The target was tRNA-splicing endonuclease.

Target sequence: MAVYEGHLIDTRVVILDVEAGRQIWRMGFYGKPLGVPKPKSPDFDKPLILDLIEAIYLVEKGVLKVRDMASGKELSLKELMEHARKSYSDFDGKYMVYKDLRDKGYVVISGLKFGTDFAVYKRGPGLEHAPYIVDVMRGDEEINTDEIIRAGRLATSVKKRFIIAVPNTVTGTIEYLIFKWWKP

Starting minibinder sequence: MSKPDSTFFKLEIVFPESLKKKNPKVPPNRLIELIQSTPPDGALAVVPDGNGGSELHPVEGFDDDVRAEFERRGIPVIRHRRLDDELDFDD

A model of the two together, with the target as the first chain:
């Protein structure tokens, strides 16, 4: 089994070997090539840049090893998780959701352009008209009910589908609340 | 069967007219608890509790007359059902 190598810089992991980056991207649309935010094919000739959450998942699956760029030291999954906890709020809950959806075979990419944690596809961006837009929330976090109603209406009218994912890091369970507008 | 599981709940929002000035807040855990404690394929009314939060009430006999009354009062209703382990991308 091929094990690719990446280098951690702050909250990004760089795949310096361009062919390795192409293979990683082909596996499930992981990362973005440097300077190519919306690649149409795996034929890019720039290093692939992974978000830390993507890199952690690939390390856990045994596909990637990560070295700290400054020290050259290989980082364990535990060390990568500790680094991520310092950089992101509620990282454990977000990673639980990311991993669960990826393990189910979905493509999970950043939802930043939608103002959410993730955008989730069955096959990938550019292969479907609309993703599920996912926000990860703690179960004790409050949401305004008019935001829930607006999200349901918006999901119907603009073909975006909205999910609130509610991980419980103590029990290891996740509930997904999928909002849709009901028409009588 | 081994836990933990992930569970998908489809929430269909009824009564868009509920966008009134007083917008109650609800924690996701409270919503999940009520969904799990009511009969499957049920409905919950979202009623403000008077303290900035919200109170979820099971809706008994959700027929056209009941729906029209909640719509007139601007009370949002959430219909819920549990899905089989899979997101639907074909709609």
């Amino acid at each position: 089994m091929a094990v690719y190598e990446g280098h951690l810089i702050d909250t990004r992991v760089v795949i310096l070997d361009v062919e390795a980056g192409r293979q990683i991207w082909r596996m499930g649309f992981y990362g973005k090539p440097l300077g190519v935010p919306k690649p149409k094919s795996p034929d890019f000739d720039k290093p692939l840049i992974l978000d830390l959450i993507e890199a952690i998942y690939l390390v856990e699956k045994g596909v990637l090893k990560v070295r700290d760029m400054a020290s050259g030291k290989e980082l364990s999954l535990k060390e990568l998780m500790e680094h991520a906890r310092k950089s992101y709020s509620d990282f454990d809950g977000k990673y639980m959701v990311y991993k669960d959806l990826r393990d189910k075979g979905y493509v999970v990419i950043s939802g930043l352009k939608f103002g959410t944690d993730f955008a989730v596809y069955k096959r990938g961006p550019g292969l479907e008209h609309a993703p599920y837009i996912v926000d990860v929330m703690r179960g004790d976090e409050e949401i305004n009910t008019d935001e829930i109603i607006r999200a349901g209406r918006l999901a119907t009218s603009v073909k975006k589908r909205f999910i609130i994912a509610v991980p419980n890091t103590v029990t290891g369970t996740i509930e997904y609340l999928i909002f849709k507008w009901w028409k009588p | 069967m081994s836990k933990p599981d992930s569970t998908f709940f489809k929430l269909e929002i009824v009564f868009p007219e509920s966008l009134k000035k007083k917008n109650p807040k609800v924690p996701p855990n409270r919503l999940i608890e009520l969904i799990q404690s009511t009969p499957p394929d049920g409905a919950l009314a979202v009623v403000p509790d008077g303290n900035g939060g919200s109170e979820l009430h099971p809706v008994e006999g959700f027929d056209d007359d009941v729906r029209a009354e909640f719509e007139r009062r601007g009370i949002p209703v959430i219909r819920h059902r549990r899905l089989d382990d899979e997101l639907d991308f074909d709609d």

Every structure and outcome here was predicted by computer, and none was measured in an experiment.

The first variant made the substitution E86R in a binder loop, where the glutamate only grazed the target's Y106 and K122. The predicted outcome for binding was no real change. Arginine just brushed Y106, suggesting that charge mattered little at so loose a contact. The starting design remained the incumbent, the best design so far and the base for the next variant.

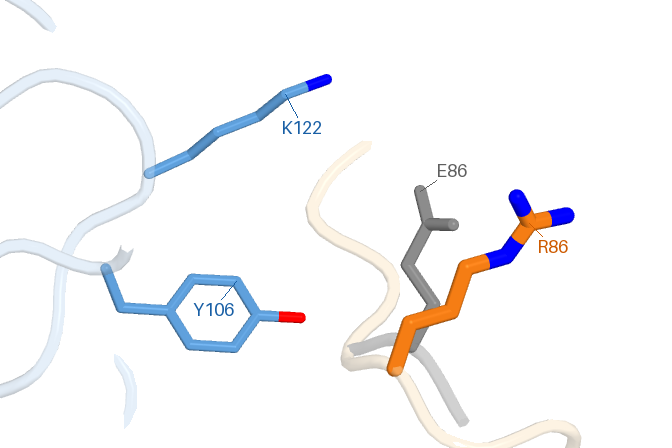
E86R beside target Y106 and K122, with the old side chain in gray, the new one in orange and target residues in blue. Throughout, dashed lines are the polar contacts of just the one model drawn; the description keeps to bonds found in a majority of the models.

L11K replaced a leucine in the binder's first strand that rested against target L177 and F179 and made backbone hydrogen bonds with I178 and K180. For L11K, predicted binding was lower, and the leucine stayed. The variant could not be placed reliably on the target, so its contacts were unknown. A charged lysine was probably a poor match for that hydrophobic patch.

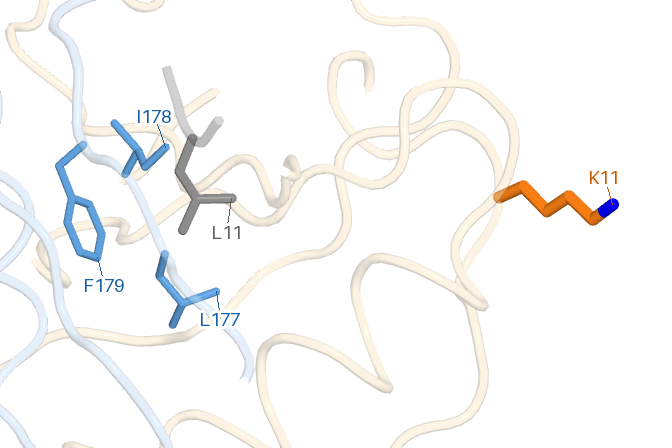
L11K laid onto the earlier design's pose, with target L177, I178 and F179.

On the same strand, T7I changed a threonine whose backbone paired with target I174 and Y176. What it did, basically, was leave predicted binding as it was, so it was not kept. Isoleucine made the same hydrogen bonds, which need no particular side chain, although elsewhere binder P24 lost its backbone bond to target T145.

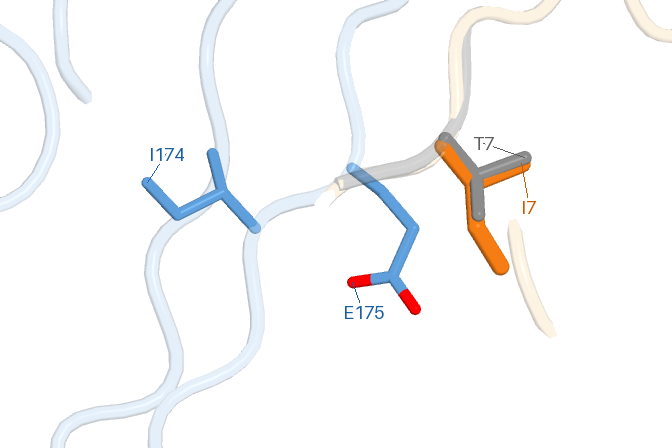
T7I with target I174 and E175.

P28L altered a proline in the binder's second helix that lay against target G139, E141 and V166. It appeared beneficial to modelled binding, and the variant became the incumbent. Leucine reached target M137 and I143 and formed backbone hydrogen bonds with G139 and E141, while some contacts shifted elsewhere. The gain plausibly came from a longer hydrophobic side chain, perhaps helped by the backbone NH that proline lacks.

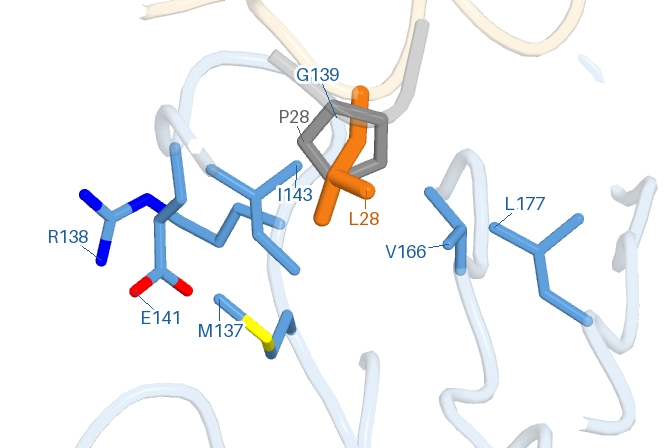
P28L among target M137, G139, E141, I143 and V166.

Further along that helix, I32F replaced an isoleucine touching target V166, E175 and L177. Swapped into the incumbent, it impaired predicted binding and was dropped. Phenylalanine kept the same neighbors, but binder F9 lost its contact with target L177. The larger ring may have crowded a patch that the two binder residues shared.

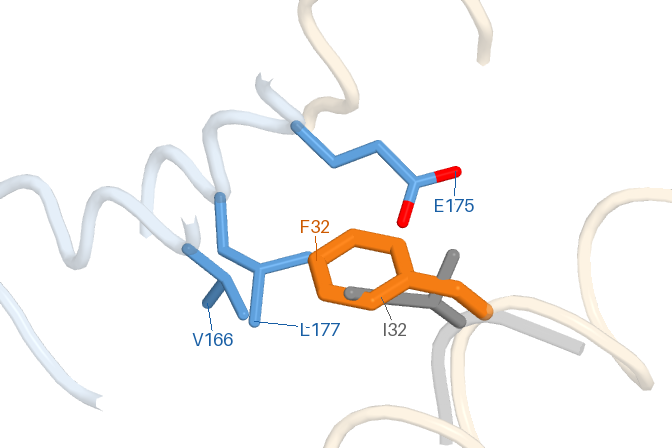
I32F with target V166, E175 and L177.

The R79I variant changed an arginine in the binder's fifth strand that made only glancing contact with target W182. It was predicted to be the stronger binder and took over as the incumbent. Isoleucine had no consistent contact with the target in this structure, so the contacts did not explain the gain.

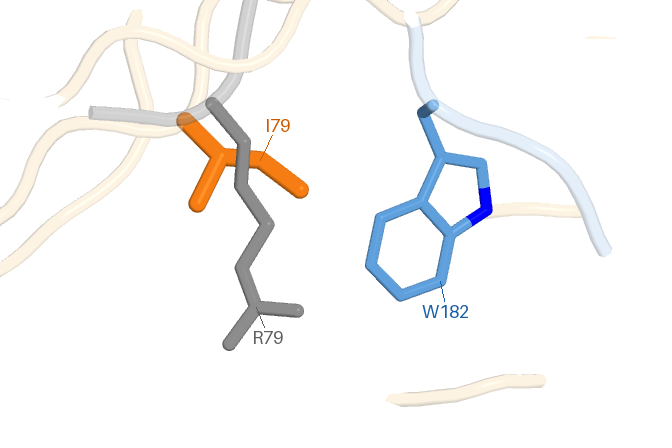
R79I near target W182.

Next came I13D, at a first-strand isoleucine that sat against target I148 and F179 and paired its backbone with K180. The computed outcome for binding was a decline, and the variant was discarded. Aspartate found no lasting partner, the binder shifted on the target, and binder D5 and S6 lost hydrogen bonds at the strand's other end. The cost of burying a charge among hydrophobic residues likely unsettled the whole strand.

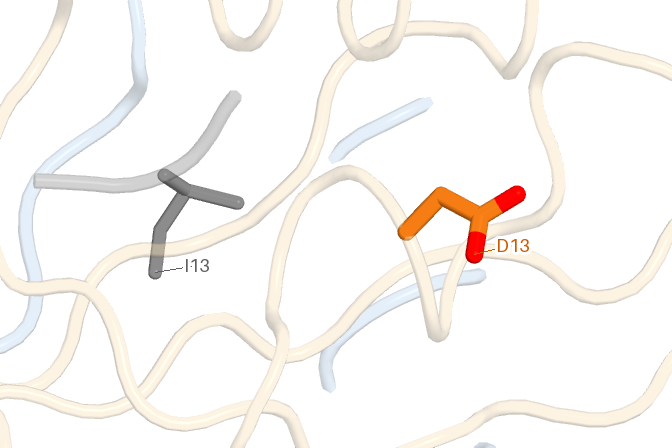
I13D with the old binder laid onto the new pose and no target residue close enough to draw.

F8V shrank a first-strand phenylalanine that lay across target K104, Y176 and I178. For this variant, expected binding was lower, so F8 was retained. Valine still touched Y176 and I178 but no longer reached K104, and binder S6 lost its hydrogen bond to target D100. This surface seemed to need more coverage than a short branched side chain could give.

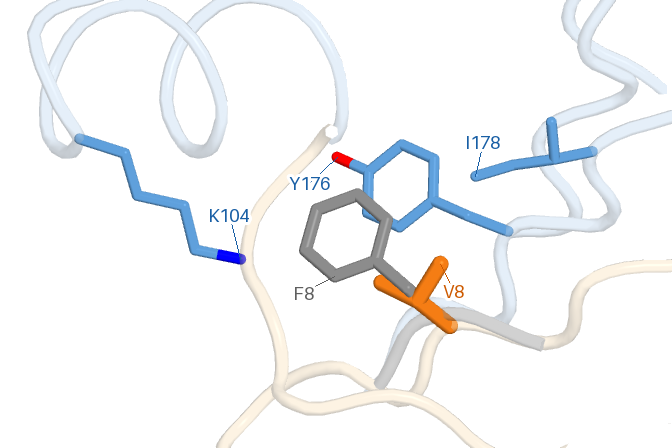
F8V with target K104, Y176 and I178.

L28G removed the side chain of the binder's new leucine, which in the incumbent touched target M137, G139, E141, I143 and I164. Its effect was to reduce predicted binding, and leucine stayed. Glycine preserved the backbone hydrogen bond with target E141 but lost the packing. That suggested the leucine's value lay largely in its side chain, although glycine may also have loosened the helix.

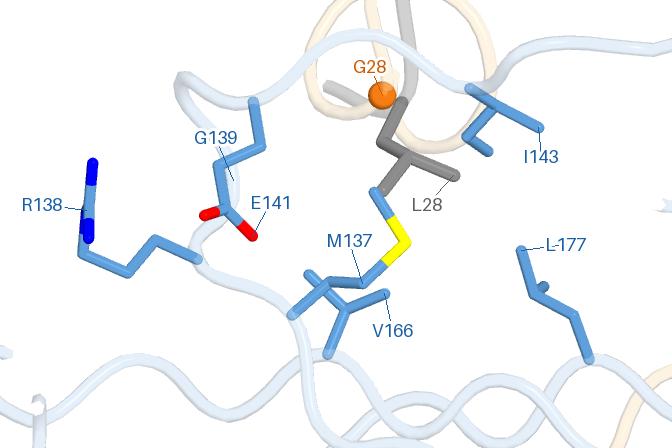
L28G among target M137, G139, E141, I143 and V166.

N23S shortened a binder loop asparagine that hydrogen bonded to target T145 and D146. It appeared inconsequential for modelled binding and was not carried forward. Serine kept the bond to T145 and leaned against target N144, so one small polar residue could apparently stand in for another.

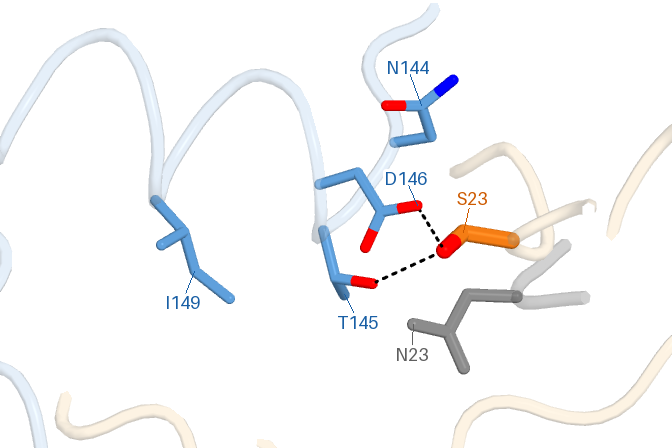
N23S with target N144, T145, D146 and I149.

Next door, P24L replaced a proline that only skimmed target N144 and T145 in the incumbent. The swap boosted predicted binding and was kept. The backbones of binder L24 and K22 now hydrogen bonded to T145, although binder F15 and L87 lost contact with target W181 and I178, respectively. Since the new bonds used the binder's backbone, the benefit may have owed more to removing proline than to adding leucine.

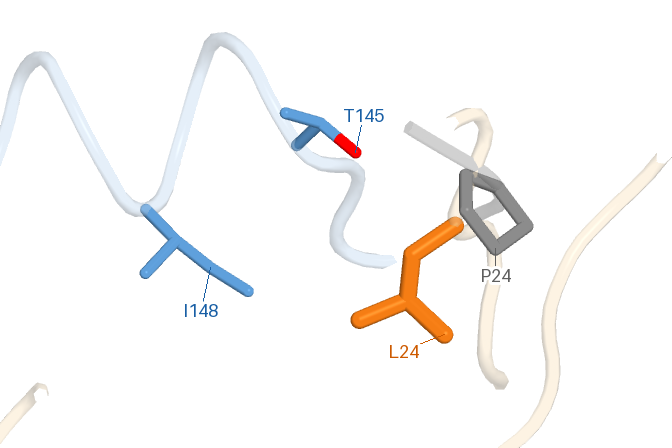
P24L with target T145 and I148.

The F89L variant was built from this new incumbent, in which the phenylalanine near the binder's tail nestled among target Y106, V120, Y121, K122 and Y132. It was predicted to bind neither more strongly nor more weakly, and was set aside. Leucine held on to only K122 and Y132, implying that the ring's wider contacts contributed less than their extent suggested.

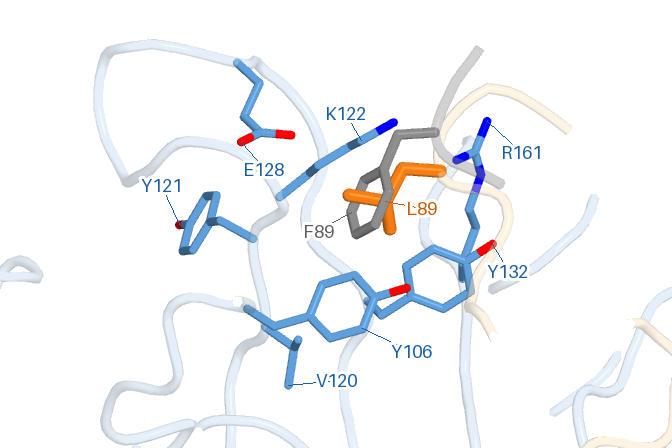
F89L among target Y106, V120, Y121, K122 and Y132.

Back on the first strand, K10A trimmed a lysine that lay alongside target K180. The result for computed binding was essentially no change, and the incumbent stood. Alanine made only faint contact with target I178. Any packing lost may have been offset by separating like charges, or both effects may have been small.

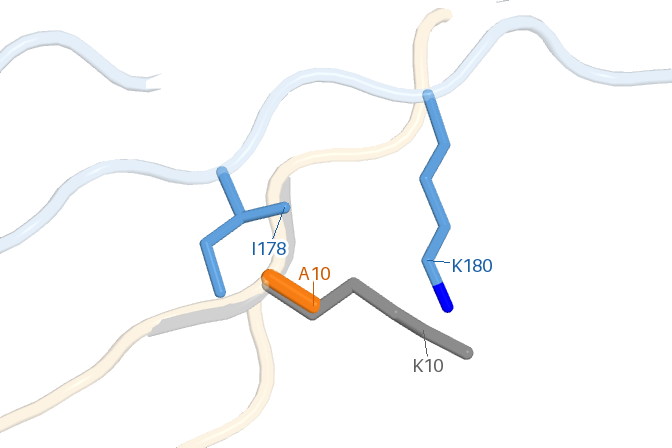
K10A with target I178 and K180.

P16I changed a proline in the binder's first helix that rested on target W181. Predicted binding held steady, so the proline remained. Isoleucine touched target I149 as well as W181, but the added hydrophobic contact apparently offered no net advantage here.

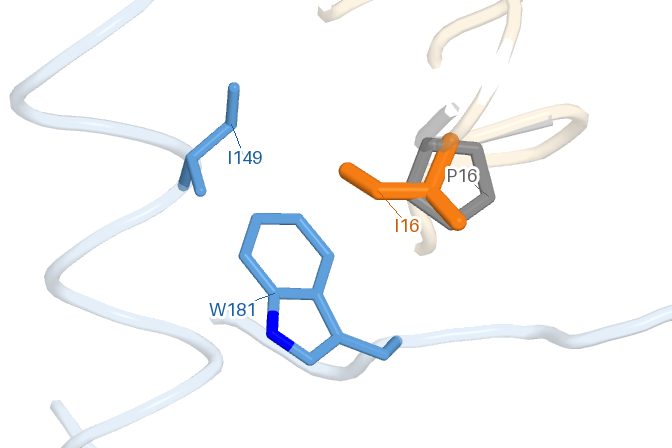
P16I with target I149 and W181.

In the same helix, K20G removed a lysine that contacted target I149 and sat near the positively charged R153. It basically left expected binding where it was and was not adopted. Glycine only brushed target T145 and I149. Relief from charge repulsion may have balanced the lost packing.

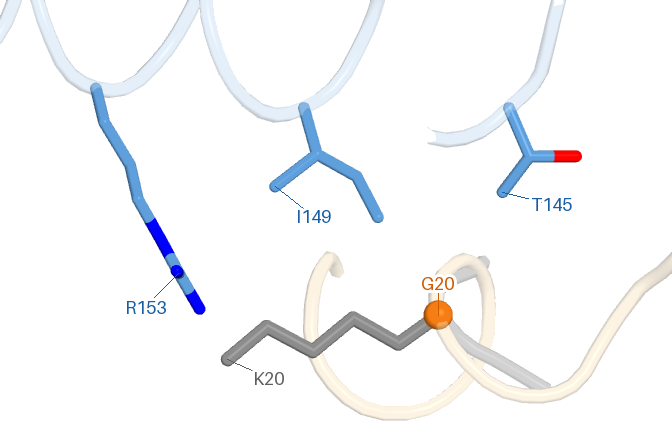
K20G with target T145, I149 and R153.

Q36L replaced a glutamine in the binder's second helix that hydrogen bonded to target E175. It appeared to make little difference to predicted binding, and glutamine stayed. Leucine's side chain could not form that bond and scarcely reached E175. The bond was probably worth little, as is common where water can compete.

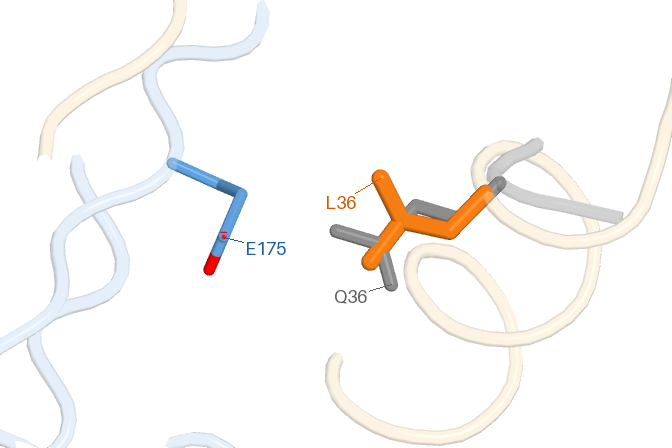
Q36L beside target E175.

V26T put a hydroxyl group on a residue in the binder's second strand whose backbone paired with target I143. Introduced into the incumbent, it did not appreciably alter modelled binding and was left out. Threonine kept the pairing, presumably because it resembles valine in shape and is also comfortable in a strand.

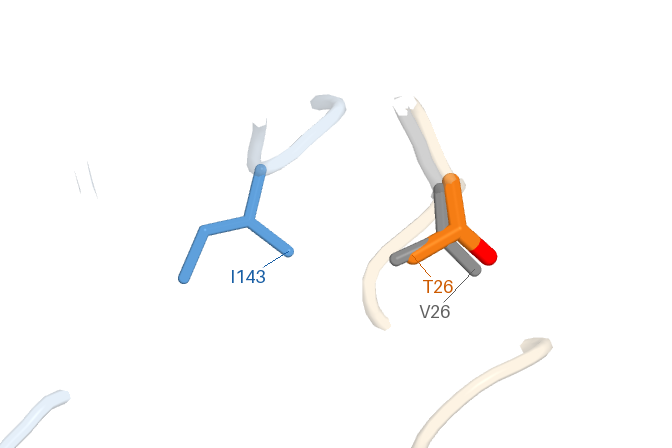
V26T beside target I143.

The best design overall was P24L+P28L+R79I, which was predicted to bind far better than the starting minibinder.

Final sequence: MSKPDSTFFKLEIVFPESLKKKNLKVPLNRLIELIQSTPPDGALAVVPDGNGGSELHPVEGFDDDVRAEFERRGIPVIIHRRLDDELDFDD

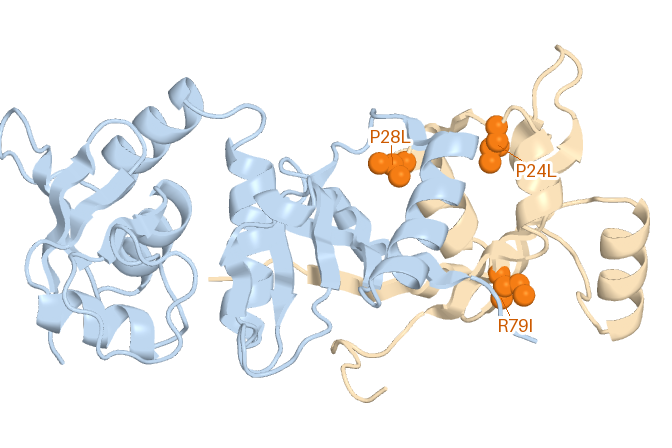
The final complex, with the target in pale blue, the binder in pale orange and the side chains of P24L+P28L+R79I as orange spheres.

Taken together, the predictions favored a binder that paired its backbone with the target's strands and backed that pairing with well-fitted hydrophobic side chains. Binder residues 5 to 13 ran along target I174 to W182, where the preferred side chains were a large ring at position 8 and nonpolar ones at 11 and 13. Binder residues 22 to 29 followed target G139 to T145. There, leucine did better than proline at both 24 and 28, apparently by enabling backbone hydrogen bonds at 24 and by covering target M137 and I143 at 28. Isoleucine was preferred to phenylalanine at 32 and, for unclear reasons, to arginine at 79.

The binder tolerated the one substitution tried at each of positions 7, 10, 16, 20, 23, 26, 36, 86 and 89, without clear benefit. What the predictions argued against was putting a charge at binder position 11 or 13, shrinking the side chain at 8 or 28, or adding a bulky ring at 32.